# Fitting a nanobody to a cyclophilin-like domain

The target is a cyclophilin-like domain-containing protein from Bacilli. Its binding site spans several strands and their neighbouring loops, where aromatic and aliphatic side chains lie among acidic and polar ones.

Target sequence: MSKILLTVNGETFRATLESNHAVEAFLNRLPIVIKMNEMNGNEKYYDFSEGFPTESERVDRVKSGELMLFGSNTLVLFYKNFSTAYTYTRLGALDNLSNLAKVLGRKDVSVKIEQE

Starting nanobody (VHH) sequence: EVQLVESGGGVVQPGGSLRLSCAASGFTLSFDPMYWYRQAAGIERELIAAIYRYNKTTYVDSVKGRFTISRDNSENTMYLQMNSLRAEDTGLYYCARGPEGGQDVTIRASNVDSWGQGTLVTVSS

A model of the two together, with the target as the first chain:
């Protein structure tokens, strides 16, 4: 299981990634600094210009700290728990969620992502 | 109760612009696929633009580059900016709510959960 670090507003979160082709392609793009867009007080997202391999599935419920791919090119970091009818490719999840919502805030944020 | 209320229609010259609004209540607009349809006299409603989760957008070829669909979560309102209007754009414009959880818009009027009342756009000299 690959490990990555997400640094946001001076705080660093470690995430454990799945073993799939989308994760392999995602790791090959690191390190990156991206500006993630805020959505609905639930999630941050970022559109990559190039798509990824996908393994979309129904997830039914998302949990704070999960990292997923929507469609072929949209990275999503969830920071609330809620039900959804949408499909995603699972990428991984943050190992520790302490204060995630407060650290992310309700606005667009810059996120540095790198392999551990 | 779900309600969709269109506004912004009117009479405009060819080459002109209009901005349509669709005010939504009873649901959070940013979660659902939302559509603009238009209906010319004697013709079935046709989908012209869609916006869905993460603001992904789709347009029919006849409006690409001229129309822009958007939404404002703070106002719970969807918009259609129409530029370079042509006579064939004349019609009744409806906003519509797609099925909950839709990610790839199947463009049939029968799959629409809710419709607005429509706003008339007339493009004439």
């Amino acid at each position: 299981m690959s490990k990555i670090l997400l640094t946001v507003n001076g705080e660093t979160f470690r995430a454990t990634l799945e073993s799939n082709h989308a994760v392999e392609a995602f790791l090959n793009r690191l390190p990156i600094v991206i500006k993630m867009n805020e959505m609905n007080g639930n999630e941050k997202y970022y559109d990559f210009s190039e798509g990824f391999p996908t393994e979309s599935e129904r997830v039914d419920r998302v949990k704070s700290g999960e990292l997923m791919l929507f469609g072929s090119n949209t990275l999503v970091l969830f920071y609330k728990n809620f039900s959804t009818a949408y499909t995603y490719t699972r990428l991984g999840a943050l190992d520790n969620l302490s204060n995630l919502a407060k650290v992310l805030g309700r606005k667009d944020v810059s996120v540095k992502i790198e392999q551990e | 109760e779900v309600q969709l209320v269109e506004s912004g229609g009117g009479v405009v010259q060819p080459g002109g612009s209009l901005r349509l609004s669709c005010a939504a209540s009873g649901f959070t607009l940013s979660f659902d696929p939302m559509y603009w349809y238009r209906q010319a006299a004697g013709i079935e409603r046709e989908l012209i633009a869609a916006i869905y989760r993460y603001n992904k957008t789709t347009y029919v070829d006849s409006v690409k580059g001229r129309f822009t669909i958007s939404r404002d979560n703070s106002e719970n309102t969807m918009y259609l900016q129409m530029n370079s209007l042509r006579a064939e754009d004349t019609g009744l414009y409806y906003c519509a709510r797609g099925p909950e959880g839709g990610q790839d818009v199947t463009i049939r009027a029968s799959n629409v959960d809710s419709w607005g009342q429509g706003t008339l756009v007339t493009v004439s000299s």

Every structure and effect described here comes from computer prediction, not measurement. Residues are numbered sequentially along each chain, without an antibody scheme.

At the start, the binder's CDR1 meets target loop residues N40 and Y86, CDR2 lies across the strands around M39, E43 and F70, and CDR3 reaches T87. Each candidate is made from the current lead, the best design so far, and compared with it.

## CDR2 and CDR3 around target Y45, A85 and E43

The first candidate carries N55I in CDR2, replacing an asparagine that only grazes target Y45. Predicted affinity falls relative to the starting design, which remains the current lead. The variant has no reliable modelled pose, so contacts cannot explain the loss.

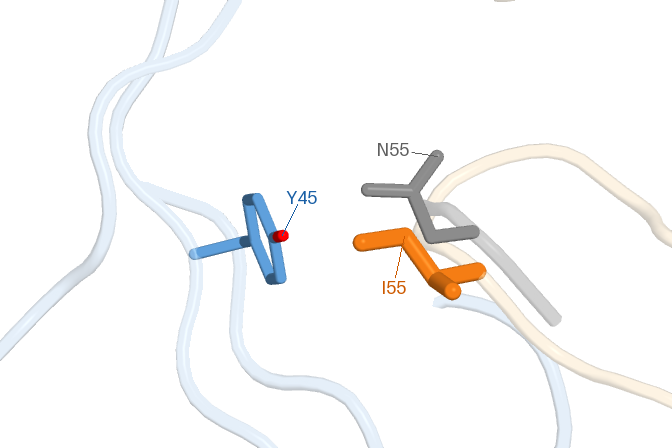
Binder substitution N55I is shown near target Y45, with the old side chain gray, the new one orange and the target residue blue. Dashes in these pictures mark polar contacts in a single prediction; the discussion ignores those that don't recur across predictions.

E100D shortens a CDR3 glutamate that brushes target A85. This sequence is predicted to bind about as tightly as the current lead, and is not adopted. The aspartate finds no stable partner, suggesting that neither acid contributes much here.

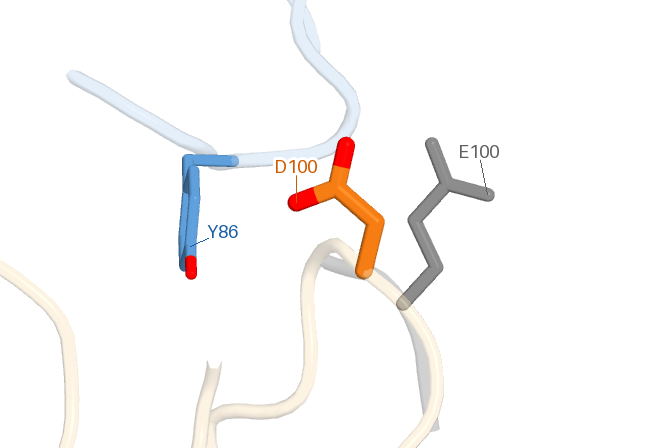
Binder substitution E100D is shown with target Y86.

The next candidate combines R53K in CDR2 with E100F. Binder R53 rests against target M39, F70 and Y86 and forms a salt bridge with E43, while binder E100 has only its glancing contact with target A85. Predicted binding improves, and the pair enters the current lead.

Binder K53 keeps the salt bridge and the packing with target M39 and Y86. It also hydrogen-bonds to target Y88 and, through its backbone, to Y86. Binder F100 packs against target A85, and binder F31 and P33 gain contact with target M39 and Y86 respectively, although binder Q103 loses some contacts. A ring plausibly suits alanine's methyl group better than a carboxylate does, but the two substitutions' effects cannot be separated.

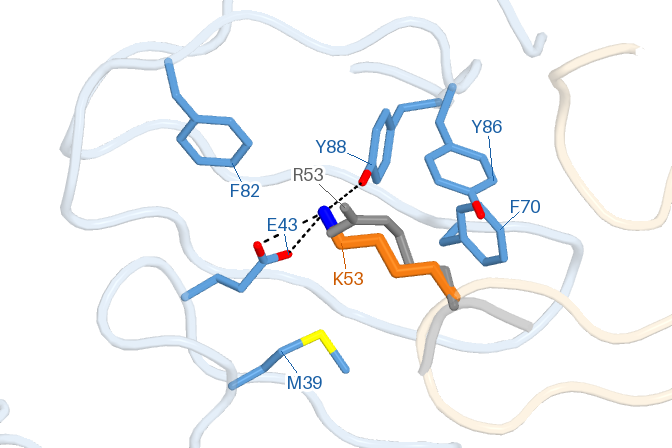
Binder substitution R53K is shown among target M39, E43, F70, Y86 and Y88.

## The strand surface and its flanking loops

Y54I and F100Y alter two binder rings. Y54, in CDR2, nestles among target M39, E43, Y45, F70, T74, V76 and Y88, hydrogen-bonding to E43 and Y88, while binder F100 touches target A85. Modelled with the target, the variant appears to be a far weaker binder and is dropped. No trustworthy pose emerges. Isoleucine probably cannot replace tyrosine's broad ring and hydroxyl, though F100Y may contribute.

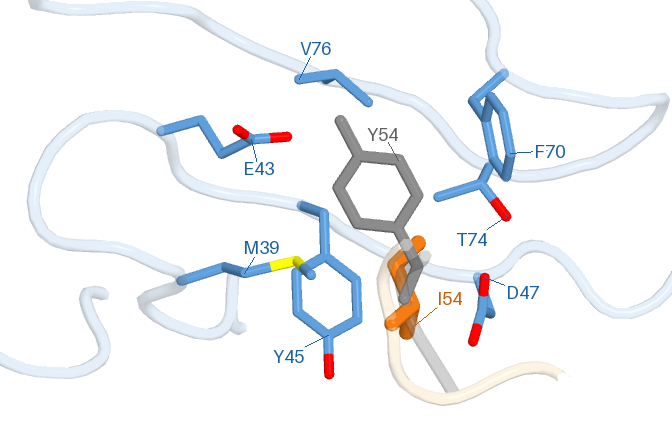
Binder substitution Y54I is shown among target M39, E43, Y45, F70, T74 and V76.

Y54L replaces the same tyrosine, now alongside G101Y in CDR3, where glycine skims target F70, A85, Y86 and T87. Computed affinity falls steeply, and the current lead stands. The pose is again uncertain. Leucine also lacks the ring and hydroxyl, and a tyrosine in place of glycine could crowd the interface or restrict the loop.

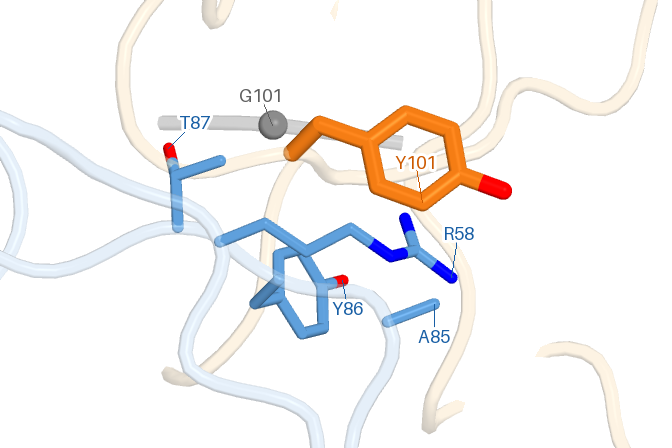
Binder substitution G101Y is laid onto the earlier design's pose, beside target R58, A85, Y86 and T87.

F31W and K53Y change two binder residues that share target M39 and Y86 as partners. F31, in CDR1, also touches target N40, and the lysine pairs with target E43. The sequence is expected to bind much more loosely and is set aside. It cannot be placed with confidence, so crowding between two enlarged side chains is only a possible explanation.

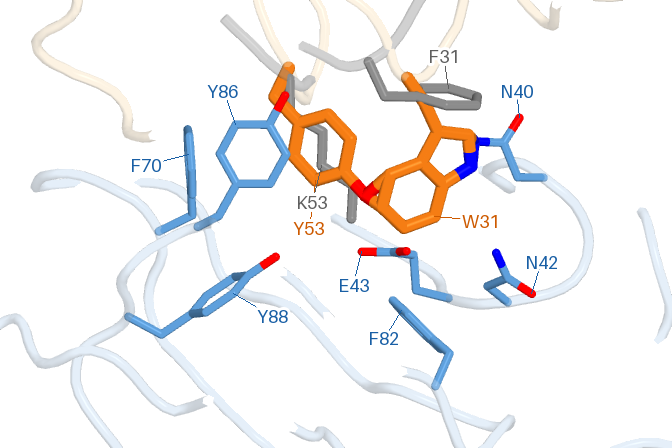
Binder substitutions K53Y and F31W are shown near target N40, E43, F70, Y86 and Y88.

## Contacts with target S56, N40 and F70

D104R reverses the charge of a CDR3 residue that hydrogen-bonds to target S56. Predicted binding is essentially preserved, and the current lead keeps its aspartate. The arginine makes no lasting contact, so this particular hydrogen bond seems dispensable.

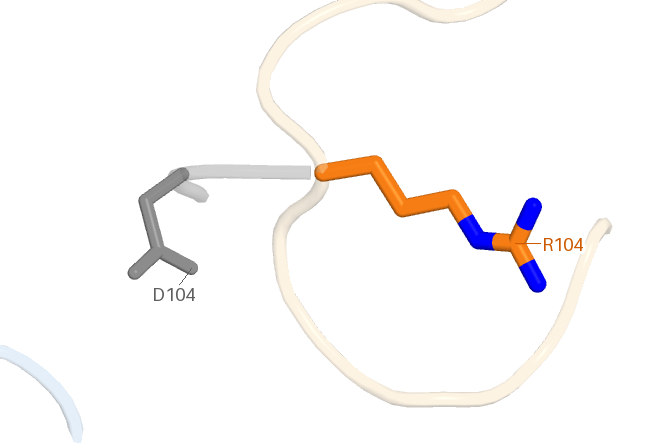
Binder substitution D104R is shown with the old binder laid onto the new pose and no target residue near enough to draw.

F31M replaces the CDR1 ring that lies against target M39 and N40. In the modelled complex, the variant seems no different as a binder, and F31 stays. Methionine loses target M39 but retains the N40 packing and the backbone hydrogen bond to target Y86. A flexible hydrophobic side chain apparently suffices.

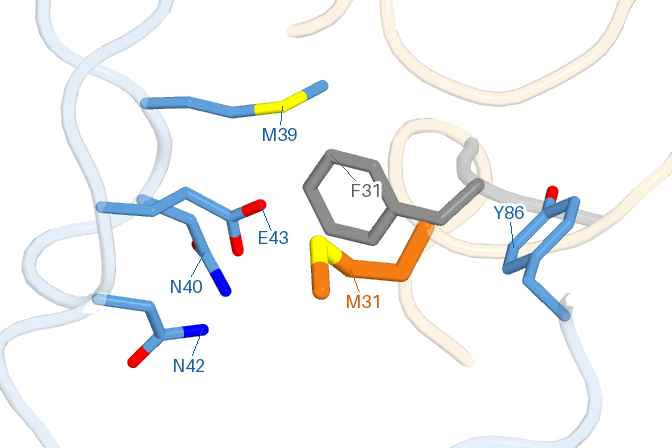
Binder substitution F31M is shown with target M39, N40 and Y86.

Y52R removes a CDR2 ring that leans on target F70, and the accompanying N111P changes a CDR3 residue with no regular target partner. Predicted affinity falls, so neither is kept. Neither new residue holds a target contact, and the binder loses F31's packing with target M39, along with P33's packing and K53's backbone bond to target Y86. Either the missing ring or the proline's backbone constraint could unsettle these contacts.

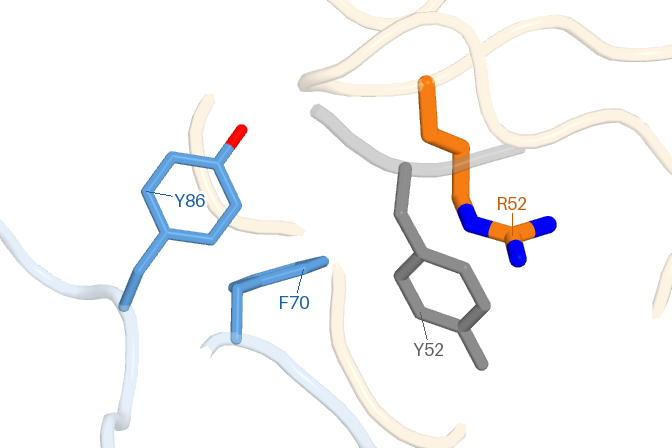
Binder substitution Y52R is shown beside target F70 and Y86.

## CDR2 facing target M39 and E43

K53M and N55F replace the binder lysine that bonds to target E43 and Y88 and an asparagine now lacking any stable contact. The sequence is predicted to bind with roughly unchanged tightness, leaving the current lead in place. Binder M53 gives up both side-chain bonds but still packs against target M39 and Y86. Binder F55 meets target M39 as binder F31 leaves it, and binder G101 gains a backbone bond to target A85. These gains may offset the missing salt bridge.

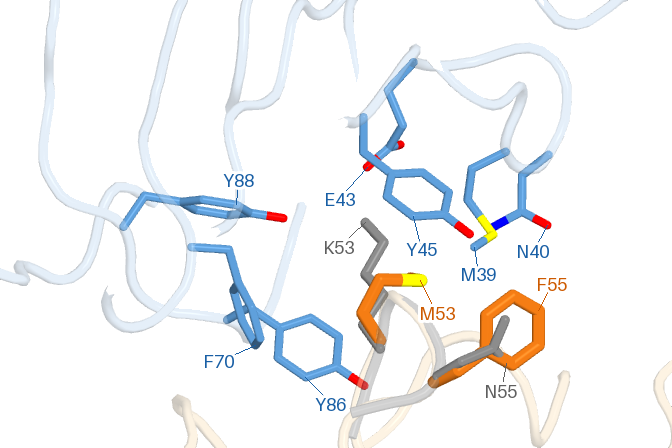
Binder substitutions K53M and N55F are shown among target M39, E43, Y45, Y86 and Y88.

K53Y replaces that salt-bridging lysine again, this time with V112I at a CDR3 position that has no consistent target contact. Computed binding is impaired, and the candidate is discarded. Binder Y53 packs against target M39, E43 and Y86 and hydrogen-bonds to N40 and E43, while binder I112 stays unengaged. Binder S30 gains a bond to target N40, but binder F31 and K56 lose their packing with target M39 and F70 respectively. The new bonds perhaps fail to repay the lost charge pair and packing.

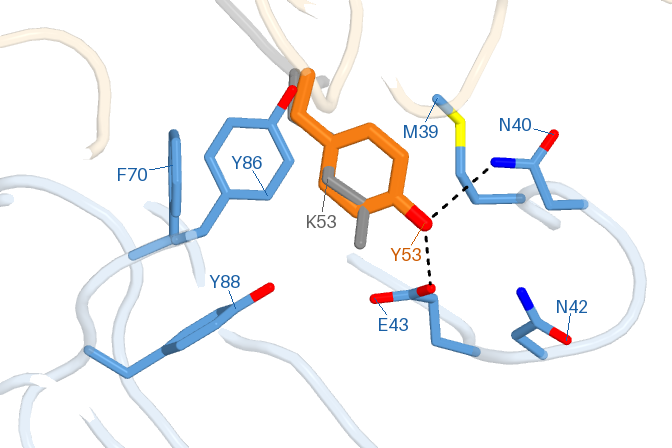
Binder substitution K53Y is shown with target M39, N40, E43 and Y86.

Another candidate pairs K53Y with D32Y in CDR1, where aspartate lightly touches target Y86. Modelled in complex, it seems about as strong a binder as the current lead, which is retained. Binder Y32 makes only slight contact too, and Y53 packs as before and hydrogen-bonds to target E43. The binder's F31 and P33 lose packing, while its S30 bonds to target N40 and its Q103 engages target Y86 and T87. How a tyrosine at binder position 53 fares seems to depend on the accompanying substitution.

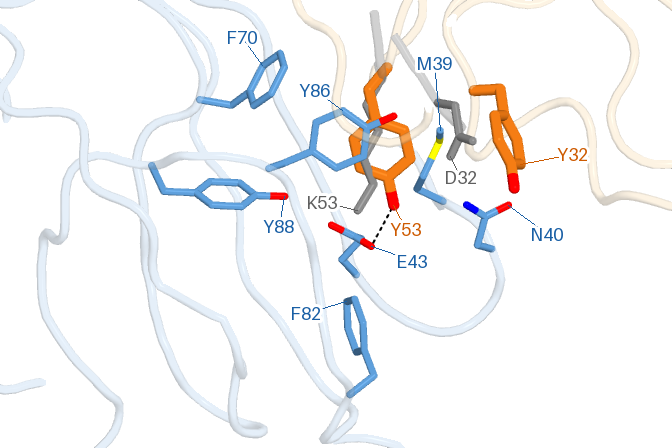
Binder substitutions K53Y and D32Y are shown near target M39, N40, E43 and Y86.

## Around the target loop from A85 to T87

Y52R returns, together with G102D in CDR3. Binder Y52 touches target F70, and the glycine's backbone hydrogen-bonds to target T87. Predicted affinity rises, and both substitutions pass into the current lead.

Binder R52 merely grazes target Y86. Binder D102 keeps the backbone bond, packs against target F70, G71 and T87, and adds hydrogen bonds to target S56, T87 and the G71 backbone. Binder Q103 also bonds to target S56. A short carboxylate suits such a cluster of hydroxyl and backbone donors, making this network a plausible explanation, although G102D is not tested alone.

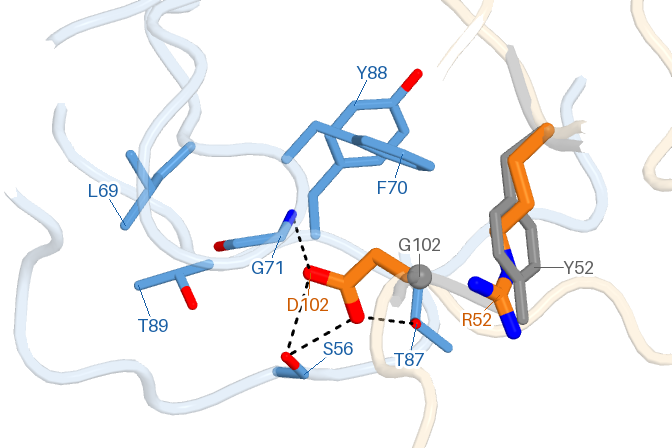
Binder substitutions G102D and Y52R are shown with target S56, F70, G71 and T87.

Y54F removes the binder hydroxyl that bonds to target E43 and Y88, while G101D replaces a glycine skimming target F70, Y86 and T87. The sequence is predicted to bind more loosely and is not carried forward. Binder F54 retains most of the ring's packing but neither hydrogen bond, and D101 scarcely reaches target T87. The hydroxyl probably matters, though replacing the glycine may also carry a cost.

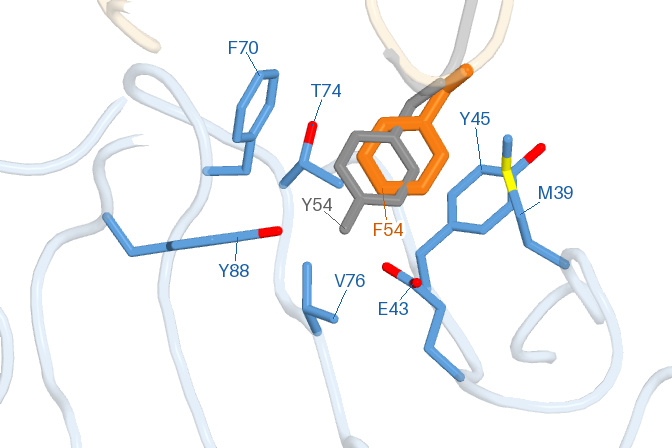
Binder substitution Y54F is shown among target M39, E43, Y45, F70 and Y88.

In CDR1, D32W and P33L change an aspartate that brushes target Y86 and a proline that rests against it. Modelled binding is severely impaired, and the current lead is unchanged. Neither new side chain settles on the target, and the pose shifts. Binder F31, F100 and D102 lose interactions with target M39, Y86 and S56 respectively. Added bulk or the loss of proline's rigidity may reshape CDR1 and so displace the binder.

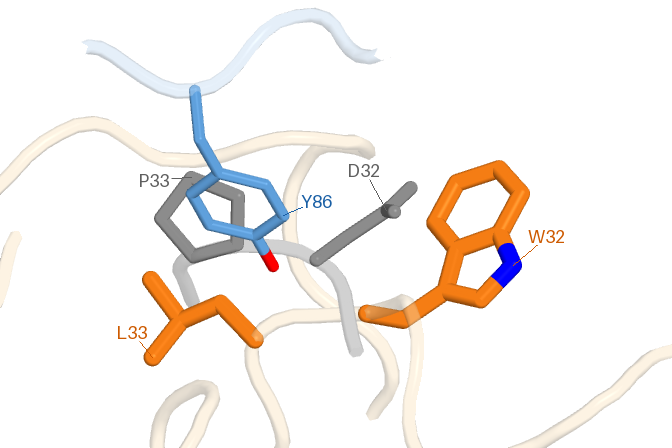
Binder substitutions P33L and D32W are shown beside target Y86.

V105P changes a CDR3 valine that has no persistent target contact. The modelled variant appears to be a stronger binder and becomes the current lead. Proline makes no steady contact either, so contacts do not explain the gain. It might stiffen the loop in a shape suited to binding.

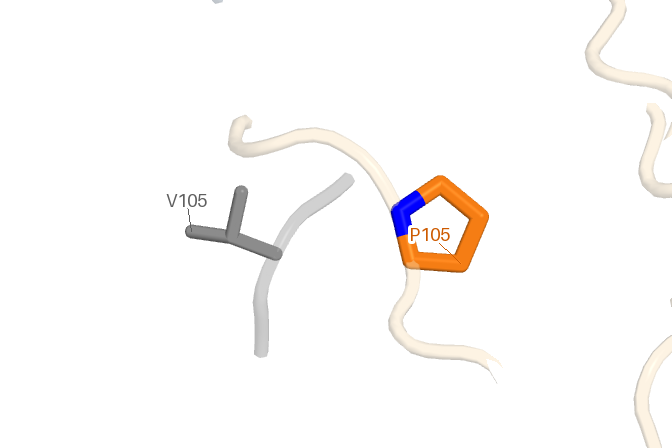
Binder substitution V105P is shown with the old binder laid onto the new pose and no target residue within drawing range.

F100E and R108K both lie in CDR3. Binder F100 now packs against target A85 and Y86 and shares a backbone hydrogen bond with T87, whereas binder R108 has no regular partner. Predicted affinity falls sharply, and the pair is rejected. The glutamate only skims target S83 to Y86, and the lysine stays unengaged. Binder Q103 gains packing, but F31, P33 and D102 lose contacts. Trading a hydrophobic ring for a charge is a likely cause, though an effect of R108K cannot be excluded.

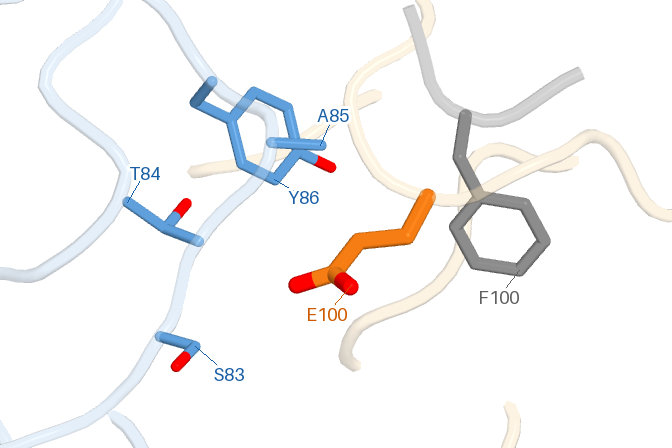
Binder substitution F100E is shown near target S83, T84, A85 and Y86, with the old binder laid onto the new pose.

## The interface as a whole

The best design carries Y52R, R53K, E100F, G102D and V105P. It is predicted to bind far better than the starting nanobody, with moderate confidence in the modelled interface.

Final sequence: EVQLVESGGGVVQPGGSLRLSCAASGFTLSFDPMYWYRQAAGIERELIAAIRKYNKTTYVDSVKGRFTISRDNSENTMYLQMNSLRAEDTGLYYCARGPFGDQDPTIRASNVDSWGQGTLVTVSS

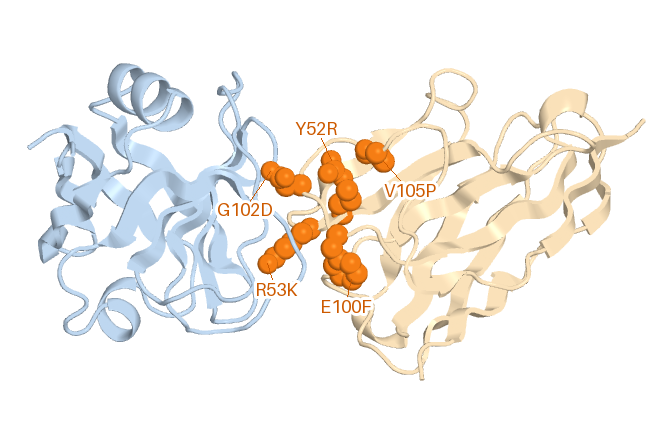
The final complex is shown with the target pale blue, the binder pale orange and the side chains that differ from the start as orange spheres.

On the target's strands, the predictions favor a tyrosine at binder position 54, combining broad packing with hydrogen bonds to target E43 and Y88. Binder K53 and K56 complement target E43 and D47, although position 53 accepts uncharged residues in some combinations and position 56 is never varied.

Along the target's loops, they favor phenylalanine at binder position 100 against target A85 and Y86, and aspartate at binder position 102 among target S56, G71 and T87. They also favor phenylalanine or methionine at binder position 31 and proline at 105.

The changes to avoid in the binder are isoleucine at 55 and, on the less direct evidence of paired substitutions, aliphatic residues or loss of the hydroxyl at 54, replacement of G101, a return to glutamate at 100, and bulky CDR1 changes that introduce tryptophan or remove P33.